# Mutating a minibinder against a bacterial nucleotidyl transferase domain

A phenylalanine on a helix marks one side of the binding site on this target, a bacterial polymerase nucleotidyl transferase domain-containing protein. The site continues across strands bearing acidic and hydrophobic side chains to a loop and another helix.

Target sequence: MSKQKILEQLKKYKEQNSFKYGINALGIFGSVARGQEKPDSDIDIFVKTETPNPFLAVHIKEDLEKLFLTHVDIVRIRENMSTYLKNRIDQEGIYVR

Starting 69-residue binder: MPTPVDRRVERLIAEARRLLEQGGSRIRKPFEELRAYVEDIVRRYERATDEARKEFVALVLEDIVAALQ

This is the structural model for those sequences.
């Protein structure tokens, strides 16, 4: 699945689920964001939610794995996270609106 | 020789497993799902070849541990 198609489907997912799950931001990073994805590539997702609820993260991960038919790694972004990972998302991350 | 992030991740894995064992007998289905997620994250850590992947794992485990305490 191409980067553009992934972003289109992720945008629809956010629109349909942001109120239900309290999603304030959603996007991709990693190899897909860099345009370097392979057929078997994991999709790296970042999310900002109203609360740090790991059960919610599991549900979003499972939803997206069904949507994309591949493995999804999901991370909740937050203010006091590792500067390495924060900088990487700032540099290469692509938000869906 | 284990790095600082390795020590942190391994401590977080042990704590997450302990907390899930303590809570799992009464609210089984949500805890089973979270336990499966933890074990998936452990597998990703075991296959991780760079510090960025290990830091990703630590961040996920921190949320899980905090929520279970």
């Amino acid at each position: 699945m191409s980067k553009q198609k992934i972003l289109e489907q992720l945008k629809k997912y956010k629109e349909q689920n942001s109120f239900k799950y309290g999603i304030n931001a959603l996007g991709i990073f990693g190899s897909v964001a860099r345009g370097q994805e392979k057929p078997d590539s994991d999709i790296d997702i970042f999310v900002k939610t109203e609360t740090p609820n790991p059960f919610l993260a599991v549900h979003i991960k499972e939803d997206l794995e069904k949507l994309f038919l591949t493995h999804v790694d999901i991370v909740r972004i937050r203010e006091n996270m590792s500067t390495y990972l924060k900088n990487r998302i700032d540099q290469e991350g692509i938000y869906v609106r | 020789m284990p790095t600082p992030v390795d020590r942190r991740v391994e401590r977080l894995i042990a704590e997450a497993r302990r907390l899930l064992e303590q809570g799992g007998s009464r609210i089984r289905k949500p805890f089973e799902e979270l336990r499966a997620y933890v074990e998936d994250i452990v597998r990703r850590y075991e296959r991780a070849t760079d510090e960025a992947r290990k830091e990703f794992v630590a961040l996920v485990l921190e949320d899980i541990v905090a929520a279970l305490q």

All structures and binding effects here are predicted by computation, not measured in a laboratory. Each mutant is made from, and compared with, the parent sequence, meaning the best binder so far. Mutations are always in the binder.

## A52→L

A52, in binder helix 3, rests against target Y84. The mutation is predicted to be neutral and is not kept. Leucine also reaches target L85 and R88, so there appears to be room here but little reward for filling it.

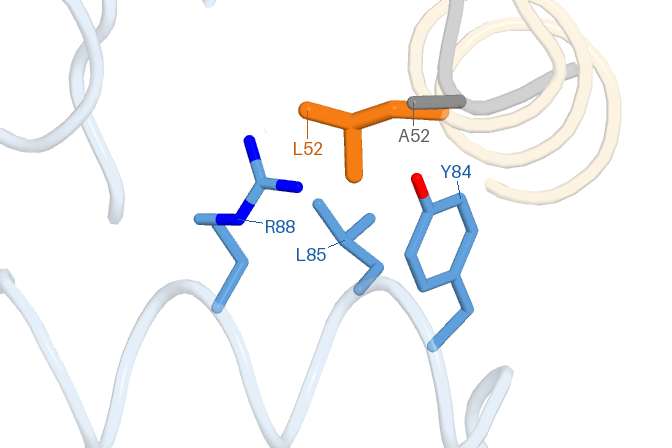
A52→L beside target Y84, L85 and R88, with the old side chain gray, the new one orange and target residues blue. Dashes in these pictures mark polar contacts in a single prediction; some don't hold up in repeat predictions, and the text doesn't count them.

## E33→V + R44→N

In helix 2, E33 grazes target H59, while R44 forms salt bridges with target D42 and D73. The mutant ranks higher and becomes the parent sequence. V33 packs against target V58, N44 hydrogen-bonds to target D73, and binder F56 and V60 gain hydrophobic contacts. Better packing may outweigh the lost salt bridges, though this pair does not separate the two contributions.

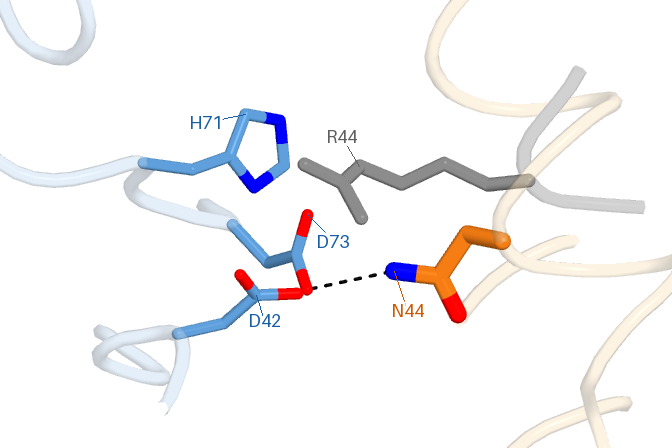
R44→N near target D42, H71 and D73.

## E51→W + D63→E

In helix 3, E51 brushes target Y84, and D63 pairs with target R76 and R78. This combination ranks far lower, with no reliable binding arrangement predicted. The bulky tryptophan or the longer acid could be responsible, but there are no contacts to judge by.

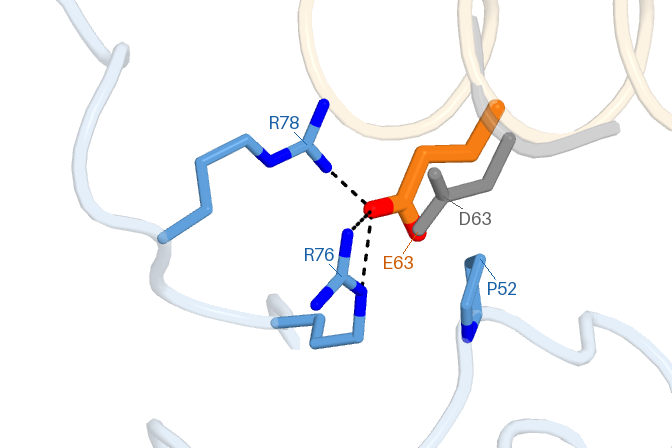
D63→E near target P52, R76 and R78.

## P2→K + E51→L + L59→N

Loop residue P2 has no lasting target contact, and E51 only skims target Y84. L59, in helix 3, nestles among target V75, R78, M81 and L85, with a backbone hydrogen bond to R78. The set is predicted to be strongly deleterious, and the binder cannot be placed with confidence. A polar amide in leucine's greasy surroundings is a plausible cause, though not an isolated one.

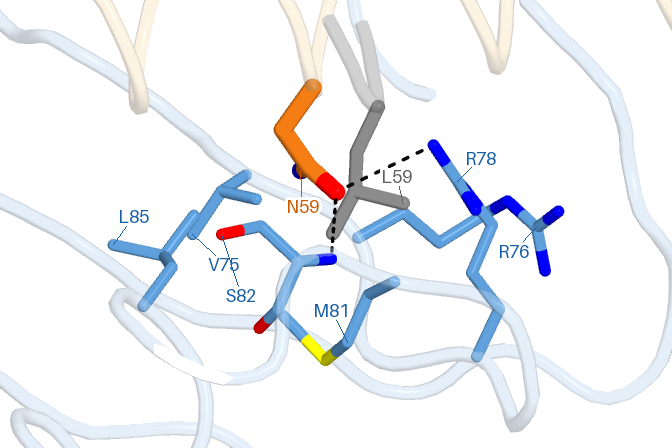
L59→N among target V75, R78, M81 and L85.

## N44→R + E51→P + F56→I

N44 hydrogen-bonds to target D73, E51 lies at the edge of target Y84, and F56 in helix 3 contacts target F29, V75 and L85. The mutant ranks lower. R44 engages target D42 and H71, P51 makes no stable contact, and I56 keeps phenylalanine's partners, while binder V33 loses target V58. Altered packing or proline's effect on the helix could contribute.

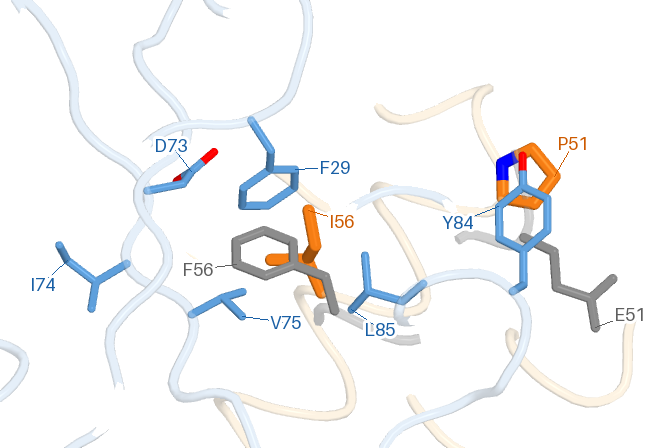
F56→I and E51→P with target F29, V75, Y84 and L85.

## R28→G + Y37→E + A67→F

Loop residue R28 has no steady partner, Y37 in helix 2 lies against target V58 and K61, and A67 in helix 3 touches target P54. Together the mutations are predicted to be beneficial, and all are carried forward. E37 keeps the V58 contact and adds a salt bridge to K61. F67 covers target P54 and F55, and binder V33 also reaches F55. Both charge pairing and wider hydrophobic coverage may help.

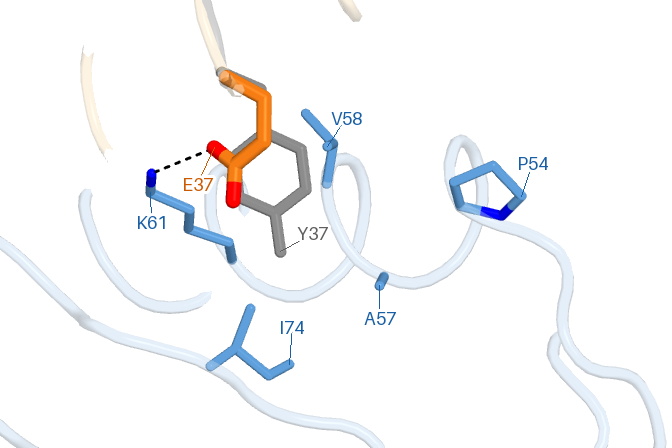
Y37→E beside target V58 and K61.

## F56→H

F56 now lies over target F29, D73, I74 and V75. Histidine here ranks far lower. It touches target F29 and L85 but loses the three strand residues, and binder D50 loses its salt bridge to target R88. This patch probably needs a larger, less polar ring.

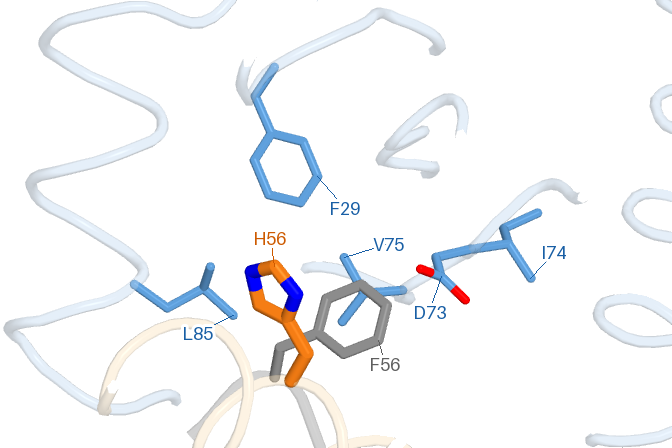
F56→H with target F29, D73, I74, V75 and L85.

## E51→P + L59→S

E51 leans on target Y84, and L59 fills the space between target V75, R78, M81 and L85. The pair is predicted to be deleterious. P51 scarcely reaches Y84, while S59 hydrogen-bonds to R78 but gives up leucine's packing. Polar bonding seems a poor substitute, although proline may share the blame.

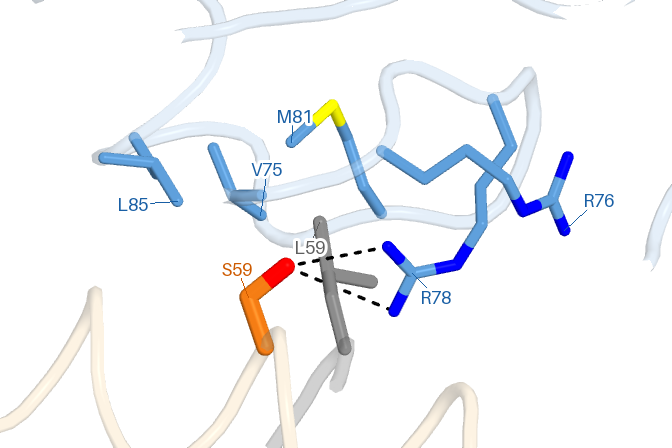
L59→S among target V75, R78, M81 and L85.

## R53→W + L59→M + D63→A

Along helix 3, R53 forms salt bridges with target D44 and D73, L59 occupies its hydrophobic hollow, and D63 pairs with target R76 and R78. The mutant ranks far lower and yields no trustworthy model of the complex. Removing both charged anchors is a likely reason, while methionine's own effect is unknown.

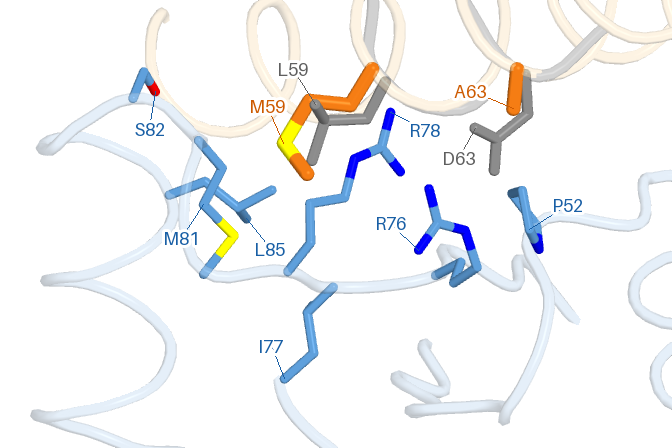
L59→M and D63→A, overlaid on the parent sequence's pose, near target R76, R78, M81 and L85.

## N44→R

N44 makes a hydrogen bond to target D73. Restoring arginine alone is predicted to be deleterious. R44 bridges target D42 and D73 and touches H71, but binder F56 loses target F29 and binder V60 loses target V75. The long side chain may gain its salt bridges at the expense of helix 3 packing.

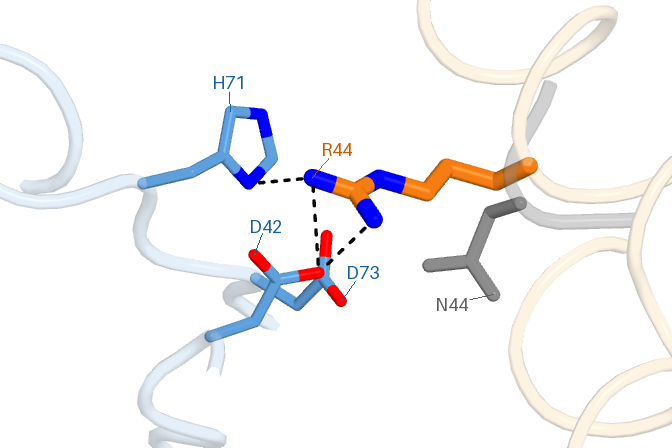
N44→R beside target D42, H71 and D73.

## V33→E + E37→Y + N44→R

V33 contacts target F55 and V58, E37 meets target V58 and K61, and N44 bonds to target D73. Returning all three to their starting identities ranks lower. E33 trades packing for a hydrogen bond to target H59, Y37 lacks the K61 salt bridge, and R44 again pairs with target D42 and D73. Since arginine alone is unfavorable, the cost of the other two is uncertain.

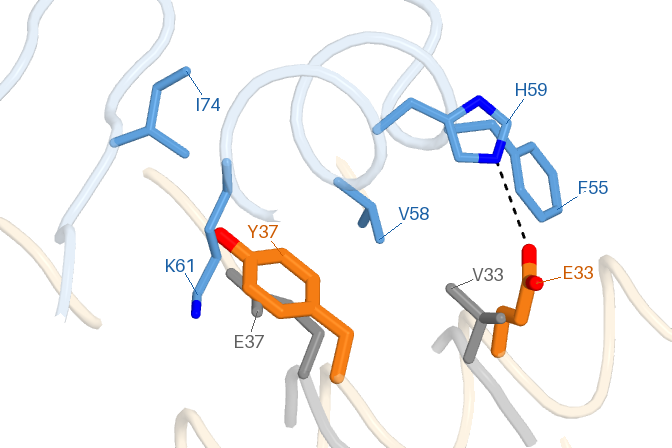
E37→Y and V33→E with target F55, V58, H59 and K61.

## L34→R + D40→E

In helix 2, L34 sits against target P54 and F55. D40 pairs with target K61 and hydrogen-bonds to target H71, despite lying near the acidic target D73. These mutations are predicted to be strongly deleterious. The binder shifts: R34 retains only F55, E40 approaches the like charge of target E62, and binder V33 loses its packing. Either a charge on the hydrophobic patch or the longer acid could drive the displacement.

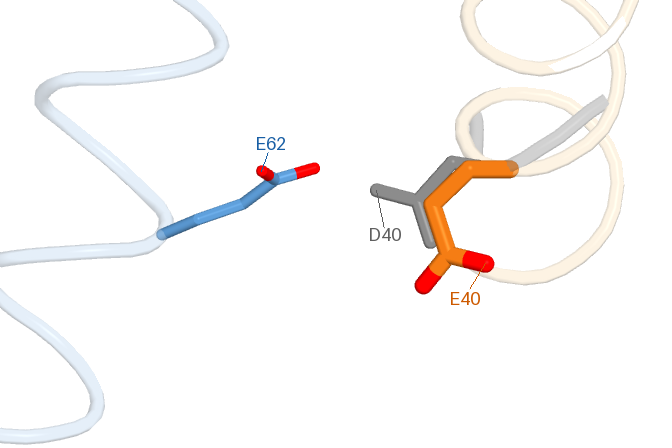
D40→E near target E62, with the old binder overlaid on the new pose.

## K29→E

K29, in the loop before helix 2, has no persistent target contact. The mutant ranks higher and becomes the parent sequence. E29 packs against target F55 and H59 and hydrogen-bonds to H59, while binder I27 replaces P30 against F55. Engaging this loop apparently outweighs the loss of the salt bridge between binder D63 and target R78.

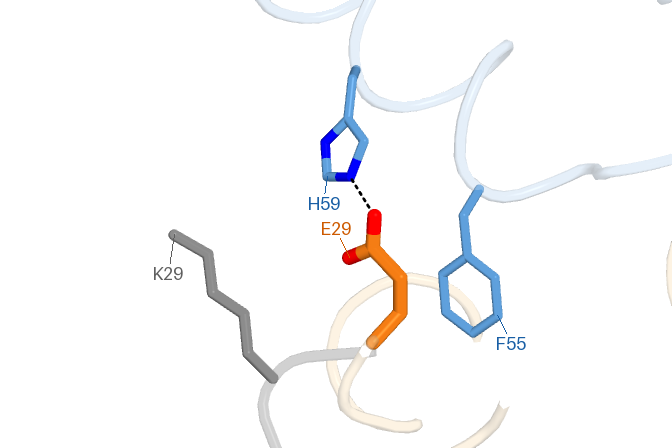
K29→E beside target F55 and H59, with the old binder overlaid on the new pose.

## L59→S

L59 still contacts target V75, R78, M81 and L85. On its own, serine ranks lower. The backbone hydrogen bond to R78 survives and binder D63 regains its R78 salt bridge, but the side-chain packing disappears. That suggests leucine's value lies in its hydrophobic bulk.

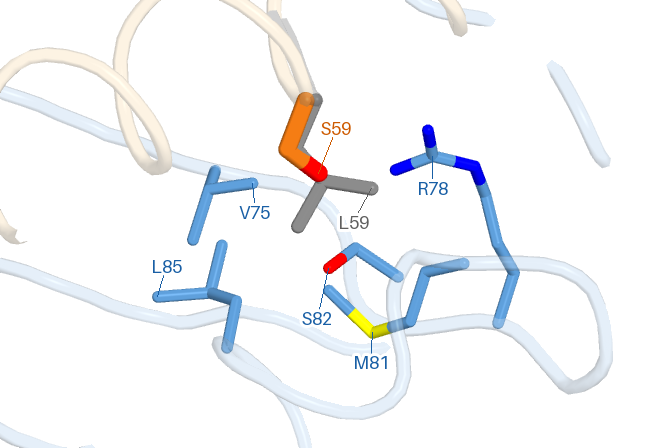
L59→S with target V75, R78, M81, S82 and L85.

## N44→R + A52→L

N44 bonds to target D73, and A52 touches target Y84. The combination is predicted to be strongly deleterious. R44 pairs with target D42 and D73, and L52 extends to target L85 and R88. Far from both, binder I27 loses target F55 and binder E29 loses target H59, so gains at one end may unseat the other. The contacts do not fully explain the size of the drop.

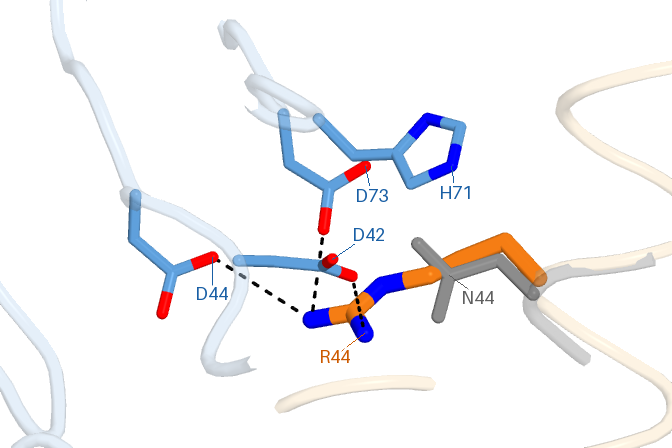
N44→R near target D42, D44, H71 and D73.

## I41→K + N44→R + F56→I

I41 in helix 2 has no regular target partner, N44 bonds to target D73, and F56 covers target F29, D73, I74 and V75. This mutant ranks lower. K41 brings a positive charge near target K61, R44 turns to target D42 and H71, and I56 exchanges target I74 for L85. Binder I27 and E29 also leave target F55. Repulsion and altered packing may add to arginine's cost.

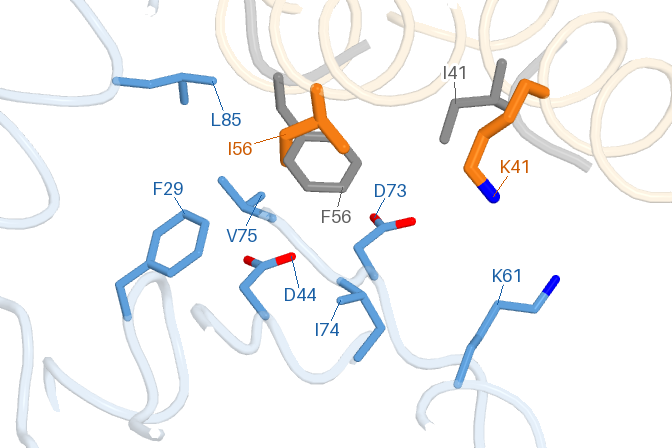
F56→I and I41→K with target F29, K61, I74, V75 and L85.

## The best design and what the target wants

The best design carries E33→V + R44→N, R28→G + Y37→E + A67→F, and K29→E. It ranks far higher than the start, and its interface is predicted with confidence.

Final sequence: MPTPVDRRVERLIAEARRLLEQGGSRIGEPFEVLRAEVEDIVRNYERATDEARKEFVALVLEDIVAFLQ

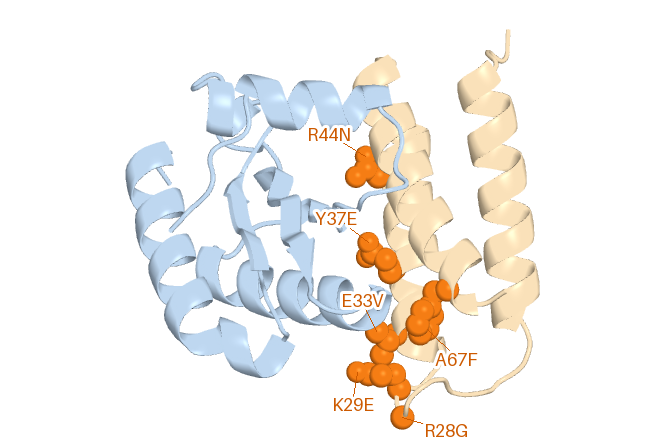
The final complex, with the target pale blue, the binder pale orange and side chains that differ from the start as orange spheres.

The predictions favor a hydrophobic center on binder helix 3: phenylalanine at 56 over target F29 and the D73–V75 strand, and leucine at 59 between target V75, R78, M81 and L85. Single mutations support both, as well as asparagine at 44 facing target D73 and glutamate at 29 facing target H59.

With less direct evidence, they favor nonpolar binder residues V33, L34 and F67 around target P54, F55 and V58. Complementary charges border these patches: binder E37 and D40 at target K61, binder R53 at target D44 and D73, and binder D63 at target R76.

The predictions disfavor polar replacements at binder positions 56 and 59, and arginine at 44 despite its salt bridges. Changes at 34, 40, 53 and 63 call for caution, although they appear only in combinations. Throughout, an added contact is worth weighing against the packing it may disturb elsewhere.